# Editing a minibinder for a Luteococcus sigma-70 region 4 protein

The binder covers a mostly helical surface of the target, where leucines and valines lie beside several arginines and a proline-containing loop. The target is an RNA polymerase sigma factor 70 region 4 type 2 domain-containing protein from Luteococcus, and the sequence here may be one domain of it.

Target sequence: MQLQEFLDGEGSWLRRVARLVSGSWERADAALADTTAHLVRQGTDLTDGPAALRAAWPRLAAWLRSHDDTEPIPHQTPPGSDVTDPTPHLLLALQELPVEQRLALVLHCRARLDDQTLAHCLDLPTAVVPALTAQAVEELQARLVANGEHLRLDLAEVTDRRQWRPARTTVEDVHL

Starting design: SLEERREDLIEAIAILMTIIKDELERLRELIESGGDKALIEASISSIERLLDFAFETWEELEEVEEEMAR

Computed backbone of the complex, before any changes:
Amino acid sequence: MQLQEFLDGEGSWLRRVARLVSGSWERADAALADTTAHLVRQGTDLTDGPAALRAAWPRLAAWLRSHDDTEPIPHQTPPGSDVTDPTPHLLLALQELPVEQRLALVLHCRARLDDQTLAHCLDLPTAVVPALTAQAVEELQARLVANGEHLRLDLAEVTDRRQWRPARTTVEDVHL
Amino acid sequence: SLEERREDLIEAIAILMTIIKDELERLRELIESGGDKALIEASISSIERLLDFAFETWEELEEVEEEMAR
Repeated sequence: MQLQEFLDGEGSWLRRVARLVSGSWERADAALADTTAHLVRQGTDLTDGPAALRAAWPRLAAWLRSHDDTEPIPHQTPPGSDVTDPTPHLLLALQELPVEQRLALVLHCRARLDDQTLAHCLDLPTAVVPALTAQAVEELQARLVANGEHLRLDLAEVTDRRQWRPARTTVEDVHL
Repeated sequence: SLEERREDLIEAIAILMTIIKDELERLRELIESGGDKALIEASISSIERLLDFAFETWEELEEVEEEMAR
């Protein structure tokens, strides 16, 4: 019962953060399961949400760092379902960052961890974290611009085709 | 699923808005300290691009929410 309340509350938040970092709901579920098992093995008081989260974030981050080079497991559609969903451009750009930058940015933005806690999660000196976070933001913006430029090139190609239109009358229409 | 896509879009918007808020605070500090005009202009351009991405993502979210309401 206490474990289920944790999973429904704080666990939901941990899962969403793991999704943002890993780019995969399957990896997010695996990361949450590993983190939760770790908290239980350590005897963490799951009814103390803030204390549980303080213990959870470093473990979640460590799991995500160590499993980043794993390709996303190809999802399998449930029977009769169409799950081919486009991933938002931001999340695609996020996946192009090195895992340390990705973690720094996501933990800063969505877990709201201060620099000292974030440094502990990343196993880095606290003094490095502000520069790492700033670099992550700069790299993310660069990837968003590059992806947007690609989309603009595609639109320009389409526009050129629209200005060149074949005649509506065909040989078939004339002979009919 | 549509619900998973909705969650991804909400999270993307939240990240963009956090970055925009941080950049606006940095821009304010740069202006108040009498910072270099080129740095101020670069910061404004960065914020404008981030806002464009946020509006694009918000439009996608509205489309998904309309689809789910059918």

The 70-residue minibinder meets this surface with two helices. Each step edits the best design so far. Every structure and every effect on binding here is computed, with none measured in an experiment.

## 1. A12G

What happens when binder Ala12, resting against target Leu90 from helix 1, loses its methyl group? Predicted binding is much weaker, and the variant cannot be placed reliably. Glycine probably costs both a small hydrophobic contact and some helix stability.

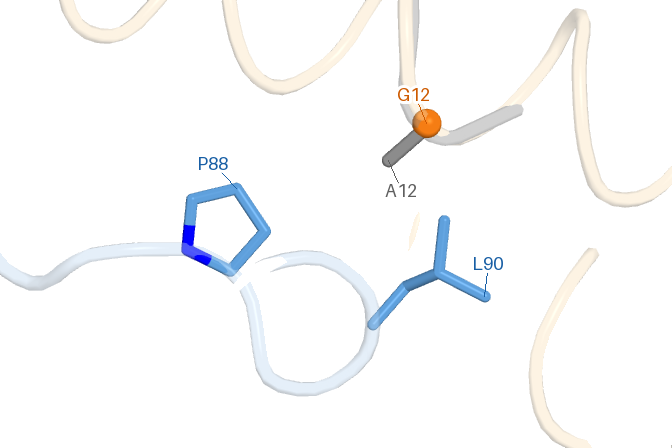
A12G overlaid on the earlier pose near target Pro88 and Leu90, with the old side chain gray, the new residue orange and target residues blue. The close-ups each come from a single predicted structure, whose polar contacts are dashed; the text goes by what most predictions agree on, which may be fewer bonds.

## 2. D22E + R49L

Binder Asp22 in helix 1 hydrogen-bonds to target His108, while Arg49 in helix 2 only grazes target Val145. How do a longer acid and a leucine fare in their places? The calculation strongly disfavors the pair and finds no dependable binding arrangement. The longer acid may misalign the hydrogen bond, but either edit could be responsible.

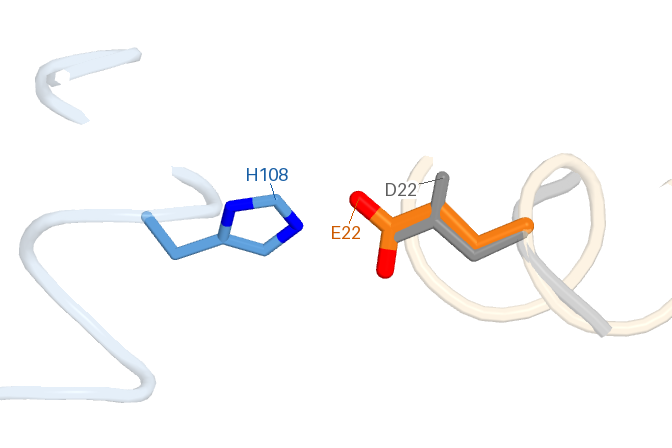
D22E overlaid on the earlier pose beside target His108.

## 3. F53L

Can leucine stand in for binder Phe53, which lies in helix 2 against target Leu144 and Val145? Predicted binding is about the same, so Phe53 stays. The binder shifts, with Leu53 touching target Leu90 and Leu144. An aromatic ring seems dispensable if another hydrophobic side chain fits.

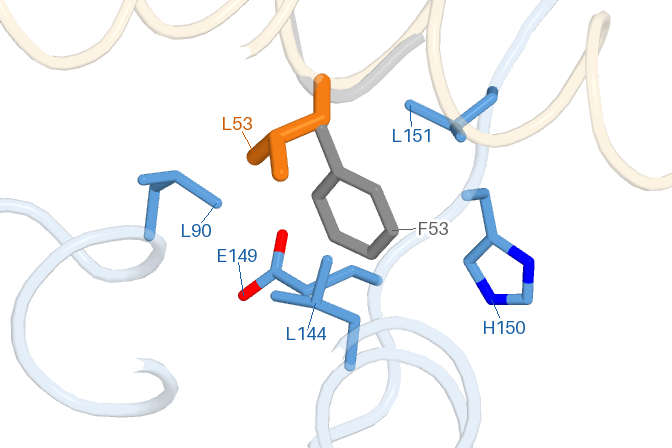
F53L near target Leu90 and Leu144, with the old binder superimposed on the new pose.

## 4. L9A + L39E

Binder Leu9 in helix 1 touches target Pro88, and Leu39 in helix 2 has no consistent partner. What comes of shrinking one and charging the other? Predicted binding is essentially unchanged, and neither edit is kept. Ala9 only brushes the proline, but binder Ala12 now reaches it, perhaps compensating.

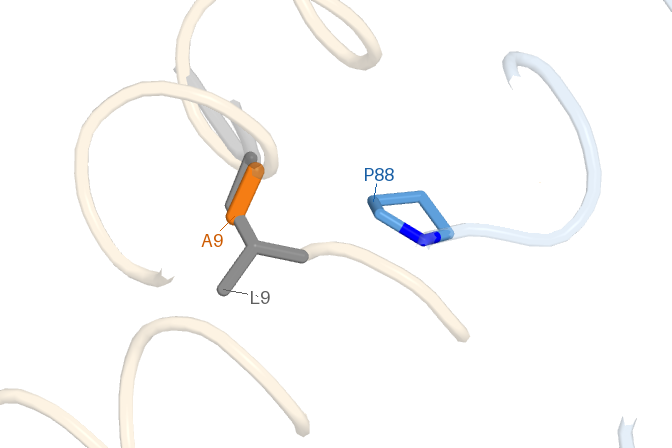
L9A beside target Pro88.

## 5. E11I

Binder Glu11 in helix 1 forms salt bridges with target Arg16 and Arg110 and touches target Leu20. What does isoleucine do here? It brings a large predicted loss, leaving the binder's placement uncertain. Isoleucine could suit the leucine, but it cannot pair with either arginine, which likely explains the result.

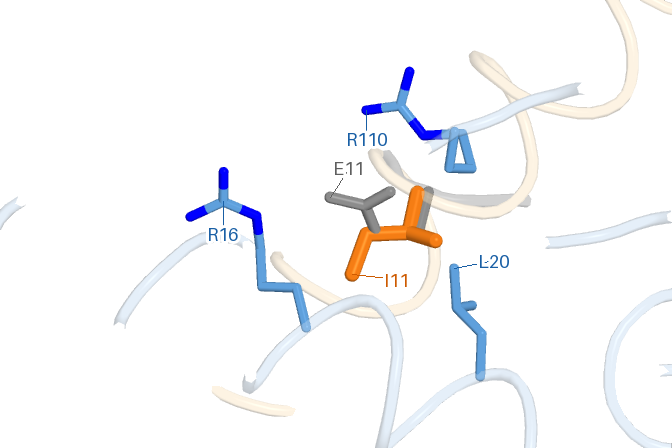
E11I overlaid on the earlier pose among target Arg16, Leu20 and Arg110.

## 6. S1K + D8E

Ser1, at the binder's tip, has a backbone hydrogen bond with target Asp85. Binder Asp8 in helix 1 forms a salt bridge with target Arg19 and lies against target Pro88 and Leu91. How do lysine and glutamate compare? Together they are predicted to weaken binding greatly, and no clear pose emerges. Glutamate may be too long for this site, though the lysine's effect cannot be separated out.

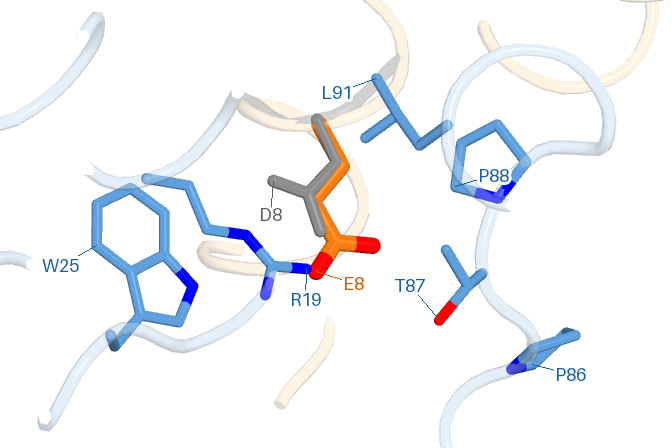
D8E overlaid on the earlier pose near target Arg19, Pro88 and Leu91.

## 7. E4H

What if binder Glu4, which meets target Trp25 early in helix 1, becomes histidine? The edit is favored by the calculation and is carried forward. His4 still touches the tryptophan, and its ring may suit that aromatic neighbor better than an acid does. Other contacts also change: binder Glu11 adds packing against target Arg16, while binder Ile19 loses target Leu105 and binder Glu56 loses its hydrogen bond to target His89.

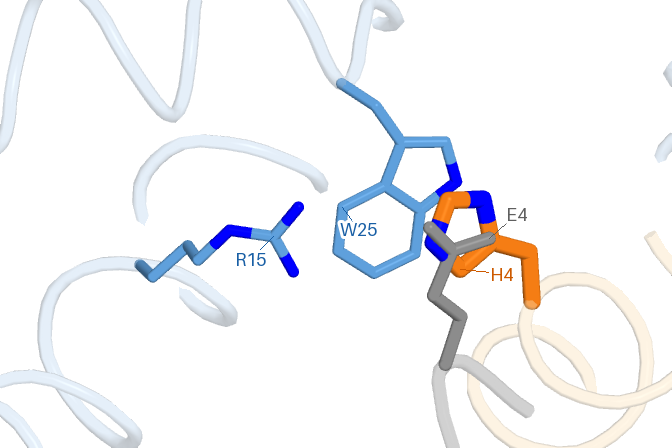
E4H with target Arg15 and Trp25.

## 8. A14K

Binder Ala14 in helix 1 sits against target Arg110. What follows when it becomes lysine? Predicted binding is far weaker than for the best design so far. The binder shifts, and Lys14 lies close to that arginine, so repulsion between positive charges is the likely cause.

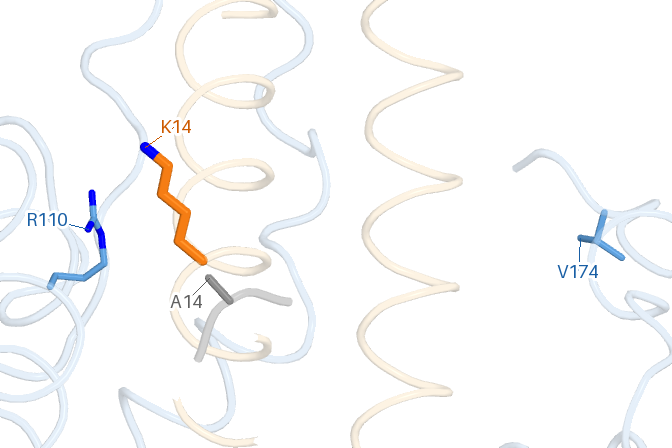
A14K with target Arg110 and Val174.

## 9. F53E

In the best design so far, binder Phe53 contacts target Leu144. How does glutamate fare there? It is strongly disfavored by the calculation, which yields no trustworthy pose. Holding a charge against a hydrophobic patch probably strips away water with little in return.

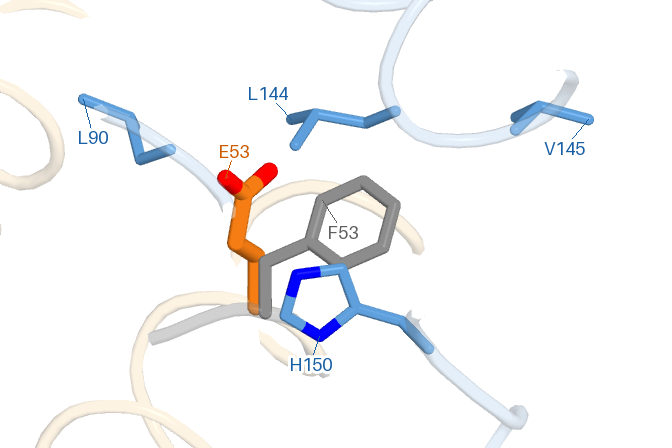
F53E overlaid on the earlier pose near target Leu90, Leu144 and Val145.

## 10. D8L

Can leucine replace binder Asp8, which pairs with target Arg19 beside target Pro88 and Leu91? The predicted loss is large, and the binder has no well-defined position. Leucine is similarly branched but uncharged, suggesting that the salt bridge matters. Step 6 hints that length matters too.

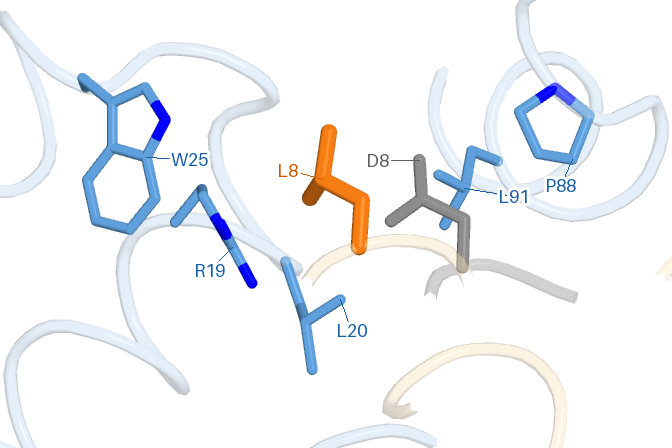
D8L near target Arg19, Pro88 and Leu91.

## 11. F53I

What about isoleucine where binder Phe53 meets target Leu144? Predicted binding is weaker. Ile53 keeps that contact, but the binder moves and its Arg5 loses a hydrogen bond to the backbone of target Pro86. Since leucine is tolerated in step 3, isoleucine's branching next to the backbone may fit the patch or the helix less well.

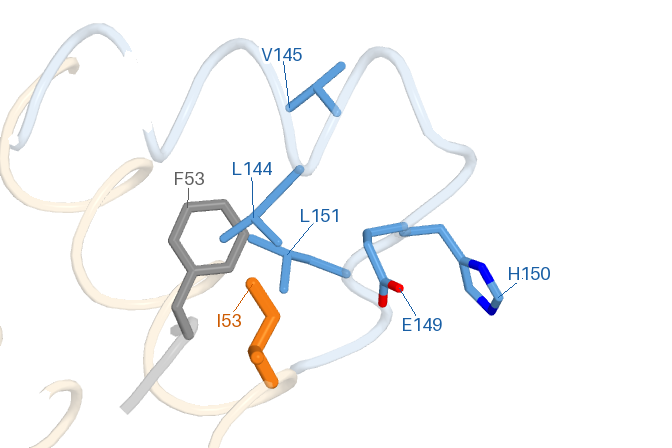
F53I near target Leu144 and Val145.

## 12. R49W

Binder Arg49 now lies near another positive charge, target Arg152. What does swapping it for tryptophan do? It is predicted to weaken binding sharply. In a shifted pose, Trp49 touches target Gln141, Leu144 and Val145, while binder Asp52 and Phe53 gain target Leu153 and Leu90, respectively. These added contacts do not explain the loss.

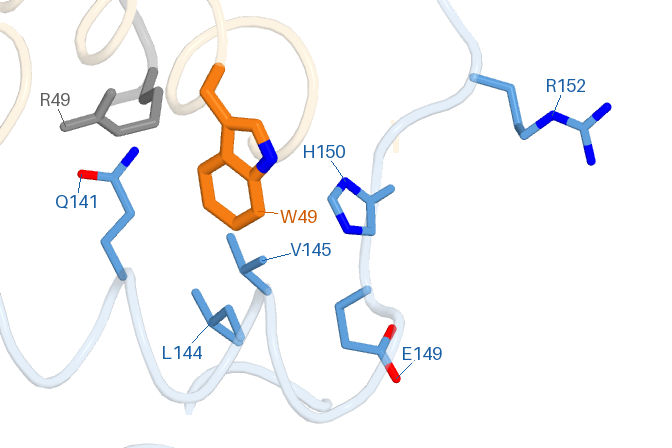
R49W near target Gln141, Leu144, Val145 and Arg152.

## 13. F53R

Can arginine, with its long stem and positive tip, take over from binder Phe53 against target Leu144? Predicted binding is much weaker, with no reliable placement. Taken with step 9, this suggests that the hydrophobic patch accepts neither sign of charge.

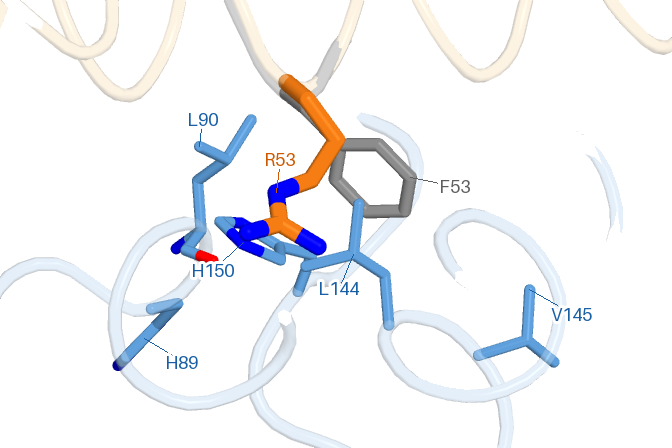
F53R overlaid on the earlier pose near target Leu90, Leu144 and Val145.

## 14. E60Q

Binder Glu60 in helix 2 makes no lasting contact with the target. What happens when its acid becomes a neutral amide? The result is a predicted gain, and the edit joins E4H in the best design so far. Gln60 has no regular partner either, so the contacts offer no explanation.

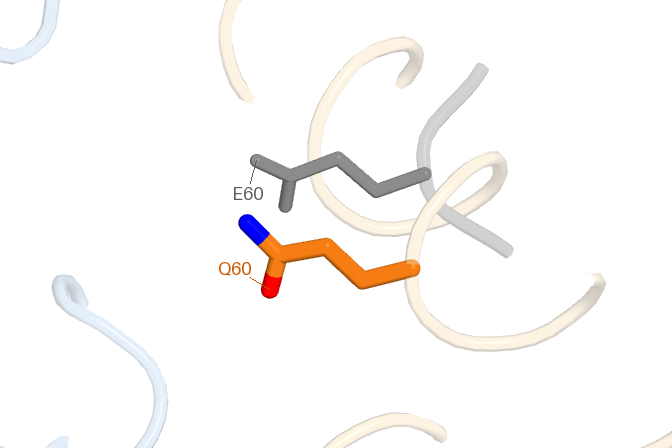
E60Q, with no target residue near enough to draw.

## 15. E7L + E11D

In helix 1, binder Glu7 touches target Trp25, and binder Glu11 bridges target Arg16 and Arg110. How do leucine and a shorter acid fare together? Predicted binding is stronger, and both edits are kept. The pose shifts, with Leu7 against target Arg16 and Trp25, and Asp11 retaining both salt bridges and the contact with target Leu20. Leucine may better suit the tryptophan ring and arginine stem, but neither edit is tested alone.

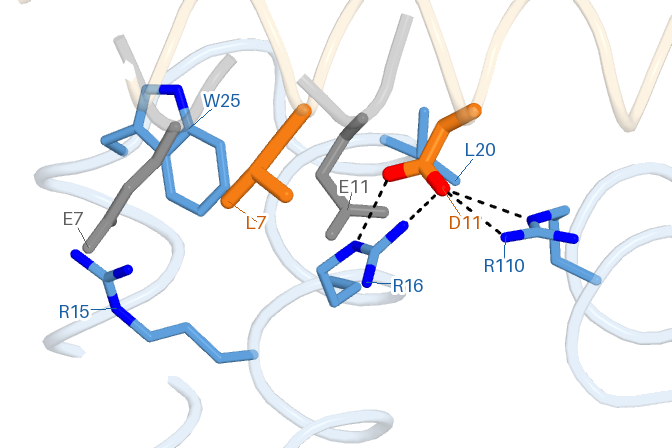
E7L + E11D near target Arg16, Leu20, Trp25 and Arg110.

## The resulting design

The best design overall carries E4H + E7L + E11D + E60Q. Its predicted binding is far stronger than the starting design's, and its interface is modelled with confidence.

Final sequence: SLEHRRLDLIDAIAILMTIIKDELERLRELIESGGDKALIEASISSIERLLDFAFETWEQLEEVEEEMAR

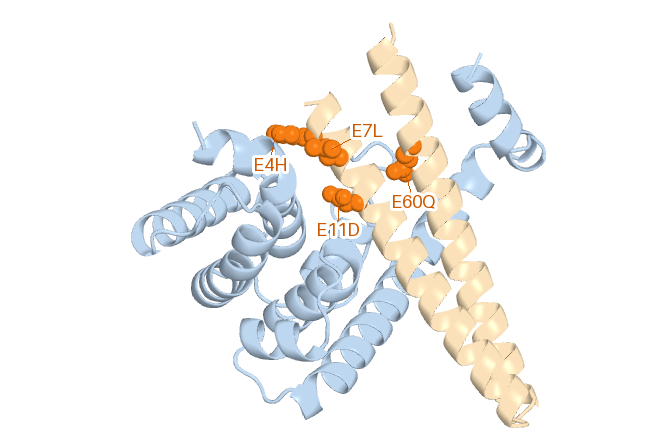
The whole final complex, with the target pale blue, the binder pale orange and side chains that differ from the start as orange spheres.

## What this target wants from a binder

Binder helix 1 carries most of the modelled interface. The predictions favor acids facing the target's arginines: aspartate at position 8 for target Arg19, and aspartate or glutamate at 11 for target Arg16 and Arg110. Beside target Trp25, they favor histidine at 4 and, at least alongside Asp11, leucine at 7. Alanine is preferred to glycine at 12 and to lysine at 14. Binder Ile15, Leu16 and Ile19 add hydrophobic contacts, though no step tests them.

On helix 2, the predictions favor phenylalanine or leucine at 53 against target Leu144, and glutamine over glutamate at 60 for reasons that remain unclear.

They argue against hydrophobic replacements for the acids at 8 and 11, a positive charge beside target Arg110, tryptophan at 49, and a charge or, less severely, isoleucine at 53. Lengthening binder Asp8 or Asp22 also looks risky, although that evidence comes only from paired edits.